Designing a Minibinder Against Endonuclease MutS2

We start with a 74-residue helical minibinder that lays its first two helices, and the loop between them, against endonuclease MutS2 from Eubacteriales.

Target sequence, possibly one domain of the protein: MTDLERVDALKVVTSVIARCERTQPKFVTGTSQHTLLKNRIQAMKIAQDLLAGHGAGRYPLQDLSAALEPLSSIIRKCEKARSKYEPGSGQYGRFQGIIRAMELSRTMIENELRRRSL

Starting binder: MLSKKQIKELEELAKQVVQDMKQIIMPITESQAKSVAKSIVKYYAGTKGIKFSKSDEKEAKKVALKAIRKAIKQ

This is the structural model for those sequences.
Amino acid sequence: MTDLERVDALKVVTSVIARCERTQPKFVTGTSQHTLLKNRIQAMKIAQDLLAGHGAGRYPLQDLSAALEPLSSIIRKCEKARSKYEPGSGQYGRFQGIIRAMELSRTMIENELRRRSL
Amino acid sequence: MLSKKQIKELEELAKQVVQDMKQIIMPITESQAKSVAKSIVKYYAGTKGIKFSKSDEKEAKKVALKAIRKAIKQ
């Protein structure tokens, strides 16, 4: 992973967090949308810290482990959405950027989990 | 009875929510539309500092639901 790839992933993750945080208050606490947004925001914030070079040793193992599935869910949904567009189109590129950022985010969390097990 | 302004604001809020959820890859489905309409009306009333009567709340939910269903299909 290059420094440029990490910086790009951090920008994308930061942007997705911001949109999720703007949207979540519009849903009543206890609804599935509110809960899903909460879980995504929490997972992405952990990844954001790690991508930024912070957060090593900062999170409980339970929180790191729980963050993996929300990120995987974003990847799967983006892959499905991307399949509806032509490679080279703007929409395809947007989903590809999100997929790559979430893949790097998972890698950062997996690396931290491995580090904590040594 | 809702004002024309309130109807337009609810429609705009509903469109915004549907668009934002698409952007974060959490598209609202038809089966979710009624639940989302309830959330939108509660959020709208809270931000405006108003308490709808039962009949106005029902009207607001119908307005939001129609706008959600239209936006899902776009």

The binder's first helix runs past target Arg19, Thr23, Lys26 and Phe27. Its loop reaches target Leu37, Arg40, Lys77 and Phe95, and its second helix covers the target from Pro25 to Val28. Every structure and binding outcome here is computed, not measured.

Our first trial makes D20S, I24L, M26Y and S39V in the binder. Asp20 forms salt bridges with target Arg19 and Arg22, Ile24 and Met26 both meet target Arg40, and Ser39 hydrogen-bonds to the backbone of target Val28. Is this variant predicted to bind more strongly?

Result: No, it appears to bind far more weakly. No reliable placement emerges, so the contacts cannot tell us which edit matters.

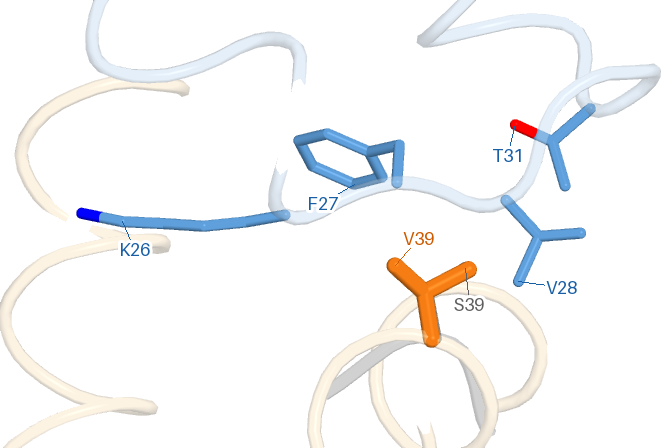
S39V overlaid on the earlier pose near target Phe27 and Val28, with the old side chain gray, the new one orange and target residues blue. Throughout, dashed lines are the polar contacts of just the one model drawn; the description keeps to bonds found in a majority of the models.

Now take Y43Q alone. Binder Tyr43, in the second helix, rests against target Pro25 and Lys26. Which word fits the predicted binding, stronger or weaker?

Result: Much weaker. Glutamine hydrogen-bonds to target Lys26, but the ring's packing is gone, and binder Leu13, Val17 and Met21 lose contacts too. The broad aromatic side chain probably helps seat both helices.

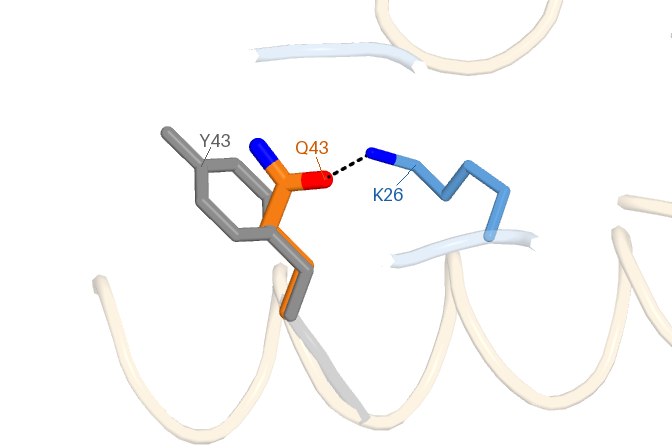
Y43Q beside target Lys26, with the old binder overlaid on the new pose.

Consider D20E, V36T, S39V and F52I. Binder Asp20 pairs with target arginines, Val36 and Ser39 lie against target Phe27, and Phe52 has no lasting target contact. Is predicted binding gained or reduced?

Result: Sharply reduced, with no dependable pose. Valine at 39 cannot make serine's side-chain hydrogen bond, which may contribute.

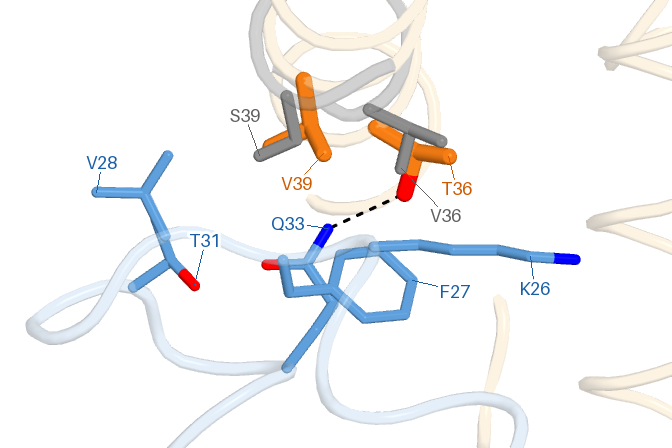
S39V and V36T near target Phe27, Val28 and Gln33.

Try S39Q by itself, replacing the second-helix serine that touches target Phe27 and bonds to the backbone of Val28. Should we expect a poorer binder than the current lead, still our starting design?

Result: No, a better one is predicted, and it becomes the current lead. Glutamine keeps those contacts, packs against target Val28 and Thr31, and hydrogen-bonds to Thr31 and Gln33. Its length apparently brings more polar partners within reach.

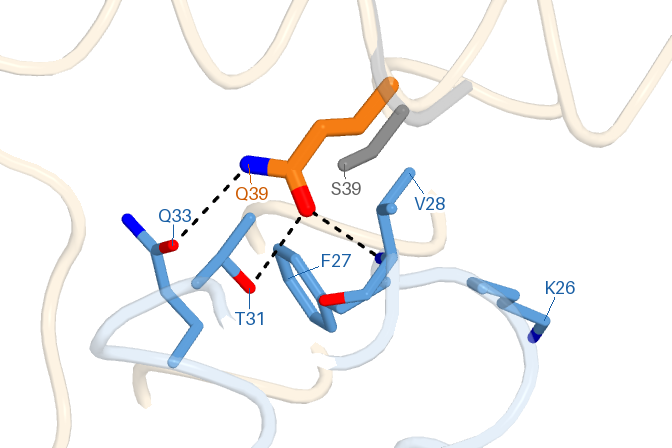
S39Q among target Phe27, Val28, Thr31 and Gln33.

Next come Q16E, D20N, Q39T and K42L. Binder Gln16 and Lys42 graze target Lys26 and Val28 respectively, Asp20 pairs with target Arg19, and Gln39 holds the network just described. Is stronger binding predicted?

Result: No, it appears far weaker. Binder Glu16 gains a salt bridge to target Lys26, but Asn20 only hydrogen-bonds to target Arg19, and Thr39 keeps just its packing against target Phe27. The losses plausibly outweigh the gain.

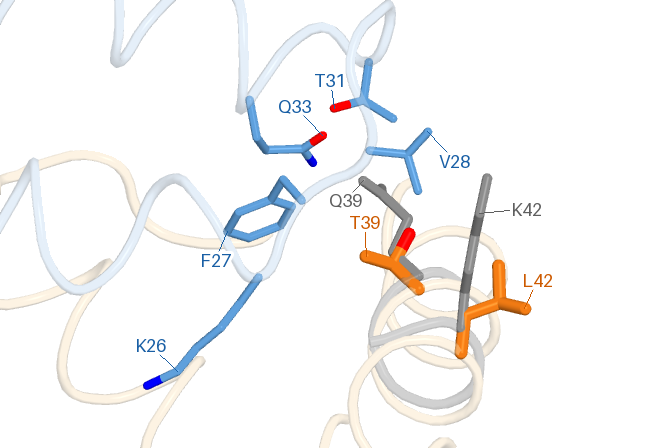
Q39T and K42L near target Phe27, Val28 and Thr31.

Now combine Q23D, I25G, P27D and K38Y. Binder Gln23 hydrogen-bonds to target Arg19 and Arg94, while Ile25 in the loop meets target Arg40, Lys77, Cys78 and Phe95. Binder Pro27 and Lys38 have no regular partners. Stronger or weaker?

Result: Stronger in the prediction, and all four edits carry forward. Binder Asp23 forms salt bridges with target Arg19 and Arg94, and Asp27 with target Lys84, while Gly25 gives up most of isoleucine's contact. Acids likely suit this basic surface, though no edit is isolated.

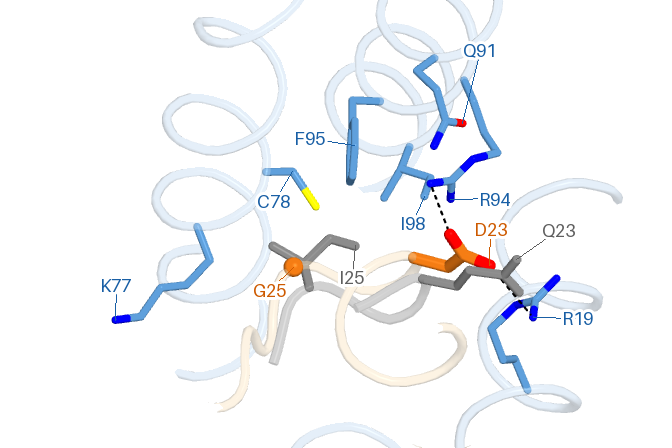
Q23D and I25G near target Arg19, Lys77, Arg94 and Phe95.

Take D20F, I24E, Q39S and I40V. Binder Asp20 pairs with target Arg19, and Ile24 lies against target Arg19 and Cys20. Binder Gln39 bonds to target Val28, Thr31 and Gln33, and Ile40 brushes target Lys26. Is modelled binding gained or reduced?

Result: Gained, making this the current lead. Binder Phe20 packs against target Arg19, Cys20, Thr23 and Leu37. Binder Glu24 forms salt bridges with target Arg19 and Arg94 and keeps the backbone hydrogen bond to Arg40. Elsewhere, binder Asp27 now pairs with target Lys77, and Ser35 bonds to target Gln33. Position 24 seems to take over charge pairing while 20 supplies packing, perhaps offsetting the return to serine at 39.

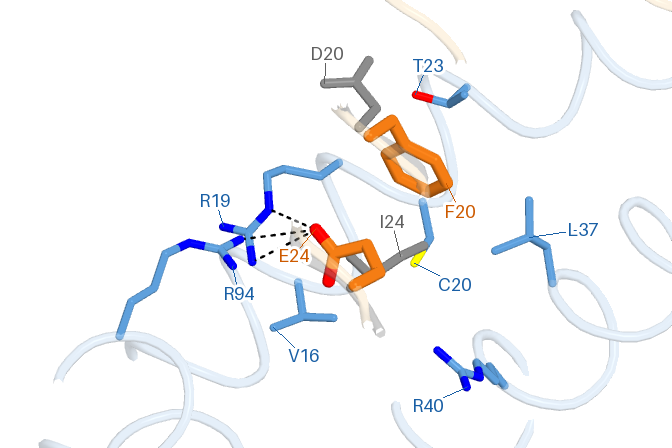
I24E and D20F among target Arg19, Cys20, Leu37 and Arg94.

Suppose we make V17Y, M21Y, D27K and Y43Q. Binder Val17 and Met21 touch target Phe27, Asp27 pairs with target Lys77, and Tyr43 covers target Pro25 and Lys26. Is this a poorer binder than the current lead?

Result: Yes, it is predicted to be far poorer, and its placement is uncertain. Crowding, charge repulsion and the already costly Y43Q are all possible causes.

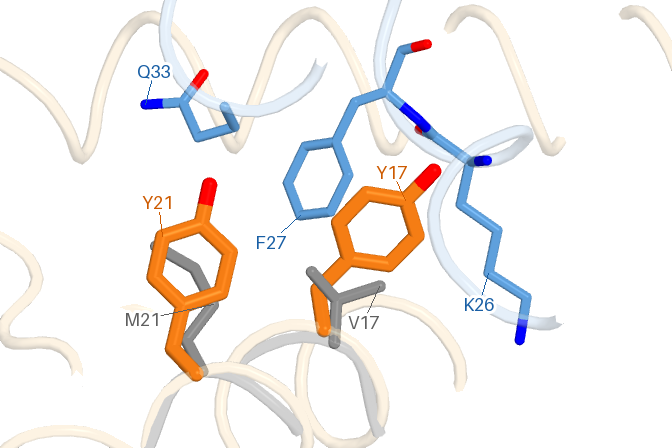
V17Y and M21Y overlaid on the earlier pose near target Lys26, Phe27 and Gln33.

Turn to F20L, G25I, D27E and Y43W. Binder Phe20 spans target Arg19, Cys20, Thr23 and Leu37. Binder Gly25 skims target Lys77, Asp27 pairs with it, and Tyr43 meets target Pro25 and Lys26. Do we predict tighter binding?

Result: No, it appears much weaker. Binder Ile25 regains loop packing and Trp43 keeps tyrosine's partners, but Leu20 reaches only target Thr23 and Lys26. Binder Glu27 pairs with target Lys80 instead, and Glu24 loses target Arg94. The extra loop contact apparently cannot repay these shifts.

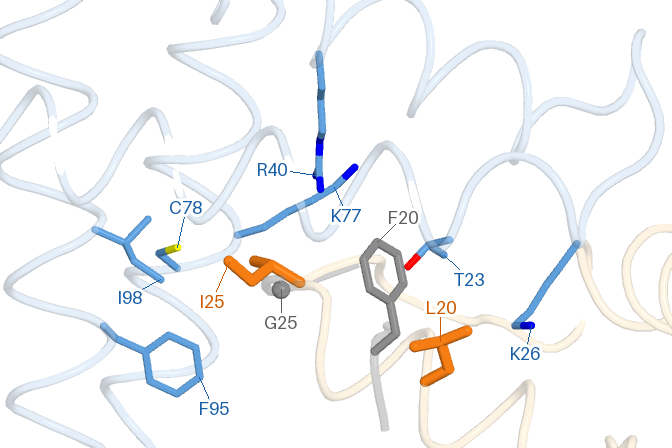
F20L and G25I near target Thr23, Arg40 and Lys77.

Here are Q16E, E24Q, Q32D and Y38R. Binder Gln16 and Gln32 lightly touch target Lys26 and Gln33 respectively, Glu24 bridges target Arg19 and Arg94, and Tyr38 now leans on target Val28. Would you say stronger or weaker?

Result: Neither; predicted binding is about equal, and the current lead stays. Binder Gln24 keeps only its backbone bond and Arg38 loses contact, while Glu16 pairs with target Lys26 and Asp32 bonds to target Gln33. Gains may balance losses, or the lost contacts may matter little.

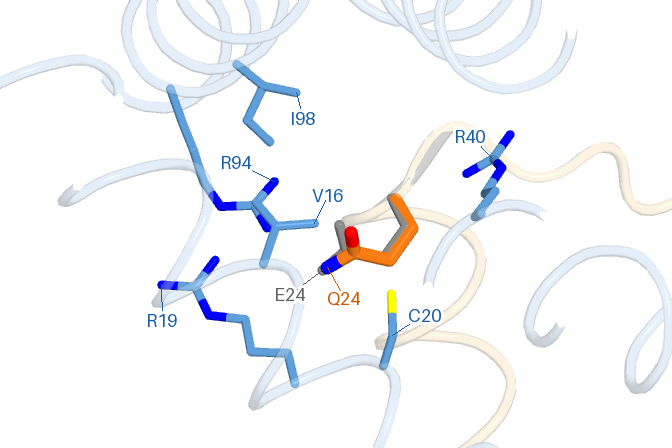
E24Q near target Arg19, Arg40 and Arg94.

Consider F20D, E24I, S35E and Y38D. Binder Phe20 and Glu24 share target Arg19, Ser35 bonds to target Gln33, and Tyr38 touches target Val28. Does computed binding rise or fall?

Result: It falls steeply. Binder Asp20 pairs with target Lys26 and Glu35 bonds to target Ser32, but both rings' packing disappears, as do the salt bridges from binder positions 24 and 27. Acids seem to help only where they fit.

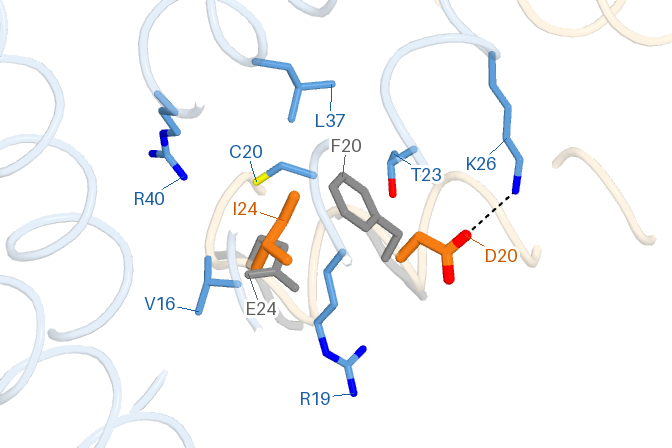
E24I and F20D near target Arg19, Lys26 and Leu37.

Now try K22A alone. Binder Lys22, in the first helix, only grazes target Phe95. Does this give a poorer binder than the current lead?

Result: Yes, a poorer one is predicted. Alanine grazes the same residue, yet binder Met26 loses target Gln33 and binder Asp27 loses target Lys77. Local contacts don't explain this; an indirect effect on the loop is possible.

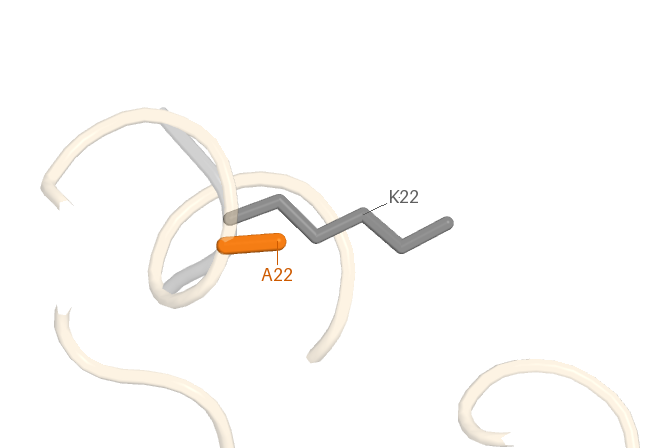
K22A, with no target residue close enough to draw.

Take V17I, D23Q, E24I and S35E. Binder Val17 touches target Lys26 and Phe27, Asp23 and Glu24 both engage target Arg94, and Ser35 bonds to target Gln33. Is this variant expected to bind more strongly?

Result: No, far more weakly. Binder Ile17 keeps its partners and Glu35 adds some, but Gln23 and Ile24 let go of target Arg94, and Asp27 loses its salt bridge. Removing both neighbouring acids probably loosens the hold on the basic patch.

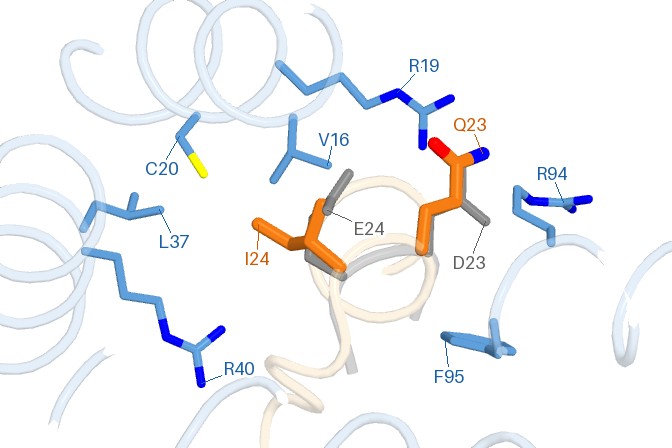
E24I and D23Q near target Arg19, Arg40 and Arg94.

Next are M21H, G25K, Y38F and K42L. Binder Met21 rests on target Phe27, Gly25 skims target Lys77, Ala81 and Phe95, and Tyr38 and Lys42 contact target Val28. Is the prediction stronger or weaker binding?

Result: Much weaker, without a trustworthy pose. A lysine beside target Lys77 could be repelled, and histidine may replace methionine's flexible, nonpolar chain poorly.

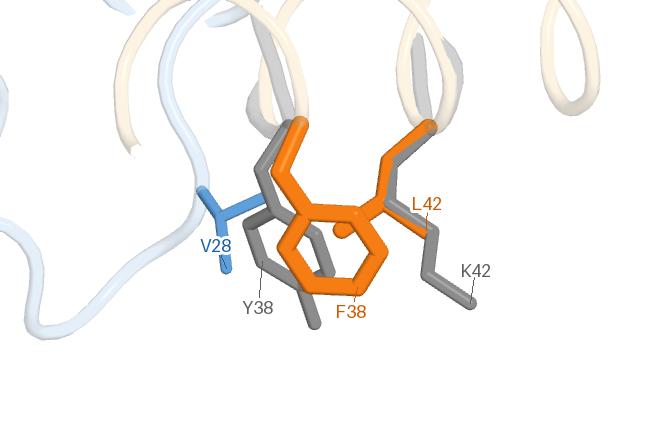
K42L and Y38F overlaid on the earlier pose beside target Val28.

Consider L13K, M21I, G25E and Y38M. The original binder residues lie by target Lys26, Phe27, Lys77 and Val28, respectively. Is predicted binding gained or reduced?

Result: Greatly reduced, and again the binder cannot be placed reliably. This trial and the previous one both change binder Met21, Gly25 and Tyr38, which makes them suspects without separating their effects.

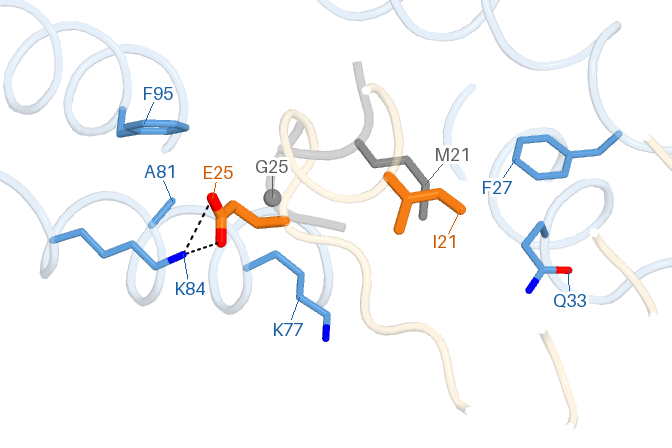
G25E and M21I near target Phe27, Lys77 and Phe95.

Now make D23S, E24S, M26R and V36Y. Both binder acids engage target Arg94, Met26 lies against target Gln33, Leu36 and Leu37, and Val36 meets target Phe27 and Gln33. Is this binder poorer than the current lead?

Result: Yes, far poorer in the prediction. It sits differently, with binder Arg26 and Tyr36 meeting target Asp8 and neither serine holding a contact. Losing the acids while adding charge and bulk at packing positions likely spoils the original fit.

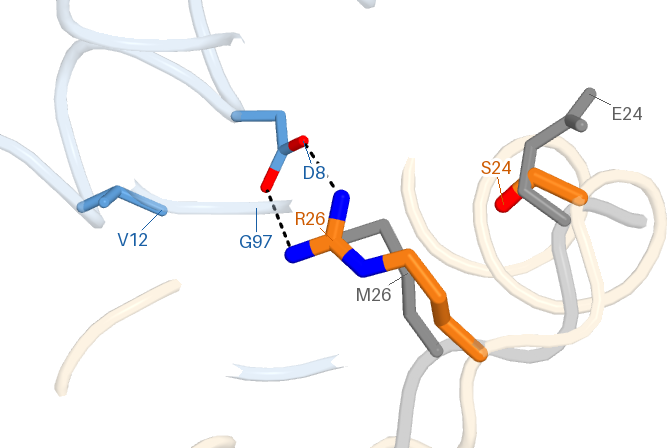
M26R and E24S near target Asp8, Val12 and Gly97, with the old binder overlaid on the new pose.

Look at S35A, S39V, V40S and Y43Q, all in the second helix. Binder Ser35 and Ser39 hydrogen-bond to target Gln33 and Val28 respectively, Val40 brushes target Lys26, and Tyr43 covers target Pro25 and Lys26. Is stronger binding predicted?

Result: No, it appears far weaker, with no convincing pose. That fits the cost of Y43Q alone, and removing both serines' hydroxyls may add to it.

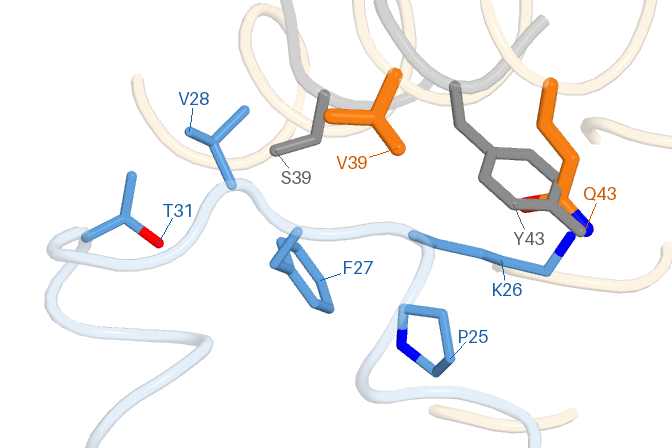
S39V and Y43Q near target Pro25, Lys26 and Val28.

Take E12D, E24Q, Q32L and S55K. Binder Glu12 and Ser55 have no consistent target partners, Glu24 bridges target Arg19 and Arg94, and Gln32 grazes target Gln33. Stronger or weaker?

Result: Neither; computed binding is comparable, and the current lead stays. Binder Gln24 again loses the salt bridges but keeps its backbone bond to target Arg40. With little gained elsewhere, the charge at 24 looks dispensable, at least while binder Asp23 remains.

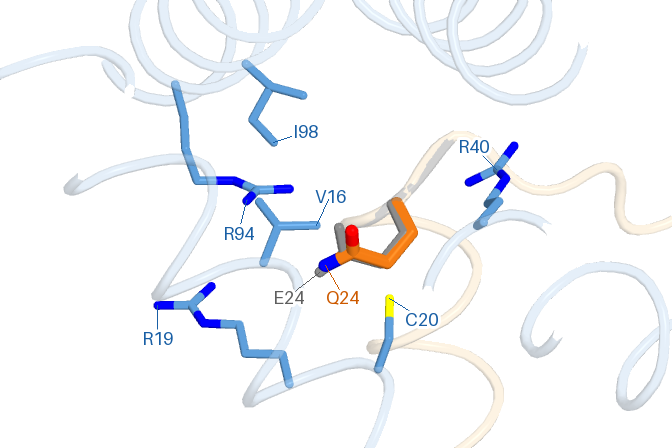
E24Q beside target Arg19, Cys20, Arg40 and Arg94.

The best design overall comes from the seventh trial and is predicted to bind far better than the start, with a confidently modelled interface. It carries D20F, Q23D, I24E, I25G, P27D, K38Y and I40V, with position 39 back at serine.

Final binder: MLSKKQIKELEELAKQVVQFMKDEGMDITESQAKSVAYSVVKYYAGTKGIKFSKSDEKEAKKVALKAIRKAIKQ

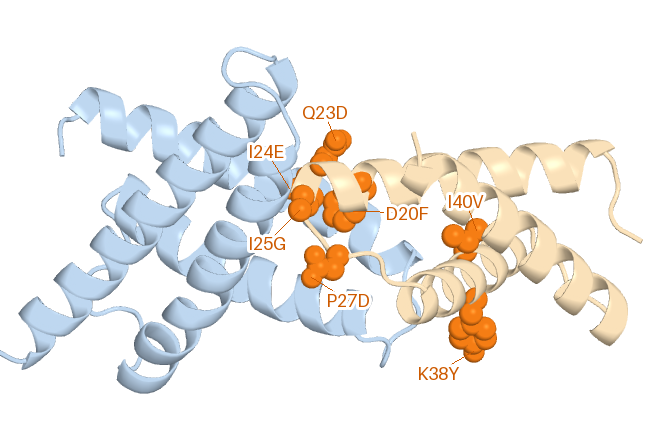
The final complex, with the target pale blue, the binder pale orange and side chains that differ from the start as orange spheres.

So what does this target want? Along target Pro25 to Val28, the predictions favor nonpolar packing from binder Leu13, Val17, Met21, Val36 and Tyr43, with the clearest evidence for the tyrosine. Binder position 39 does best with a side chain that hydrogen-bonds to the backbone of target Val28. Serine serves, and glutamine does better in the one direct comparison.

Around target Arg19, Leu37, Lys77 and Arg94, the predictions favor a binder with phenylalanine at 20, methionine at 26 and aspartates at 23 and 27, alongside glycine at 25, although these preferences rest on combined edits. Binder position 24 accepts glutamate or glutamine, each keeping the backbone bond to target Arg40.

The predictions argue directly against Y43Q and K22A. Less directly, they warn against valine or threonine at 39, replacing binder Phe20 or Met21, removing the acids at 23 and 24 together, and putting positive charge in the loop that faces the target's basic surface.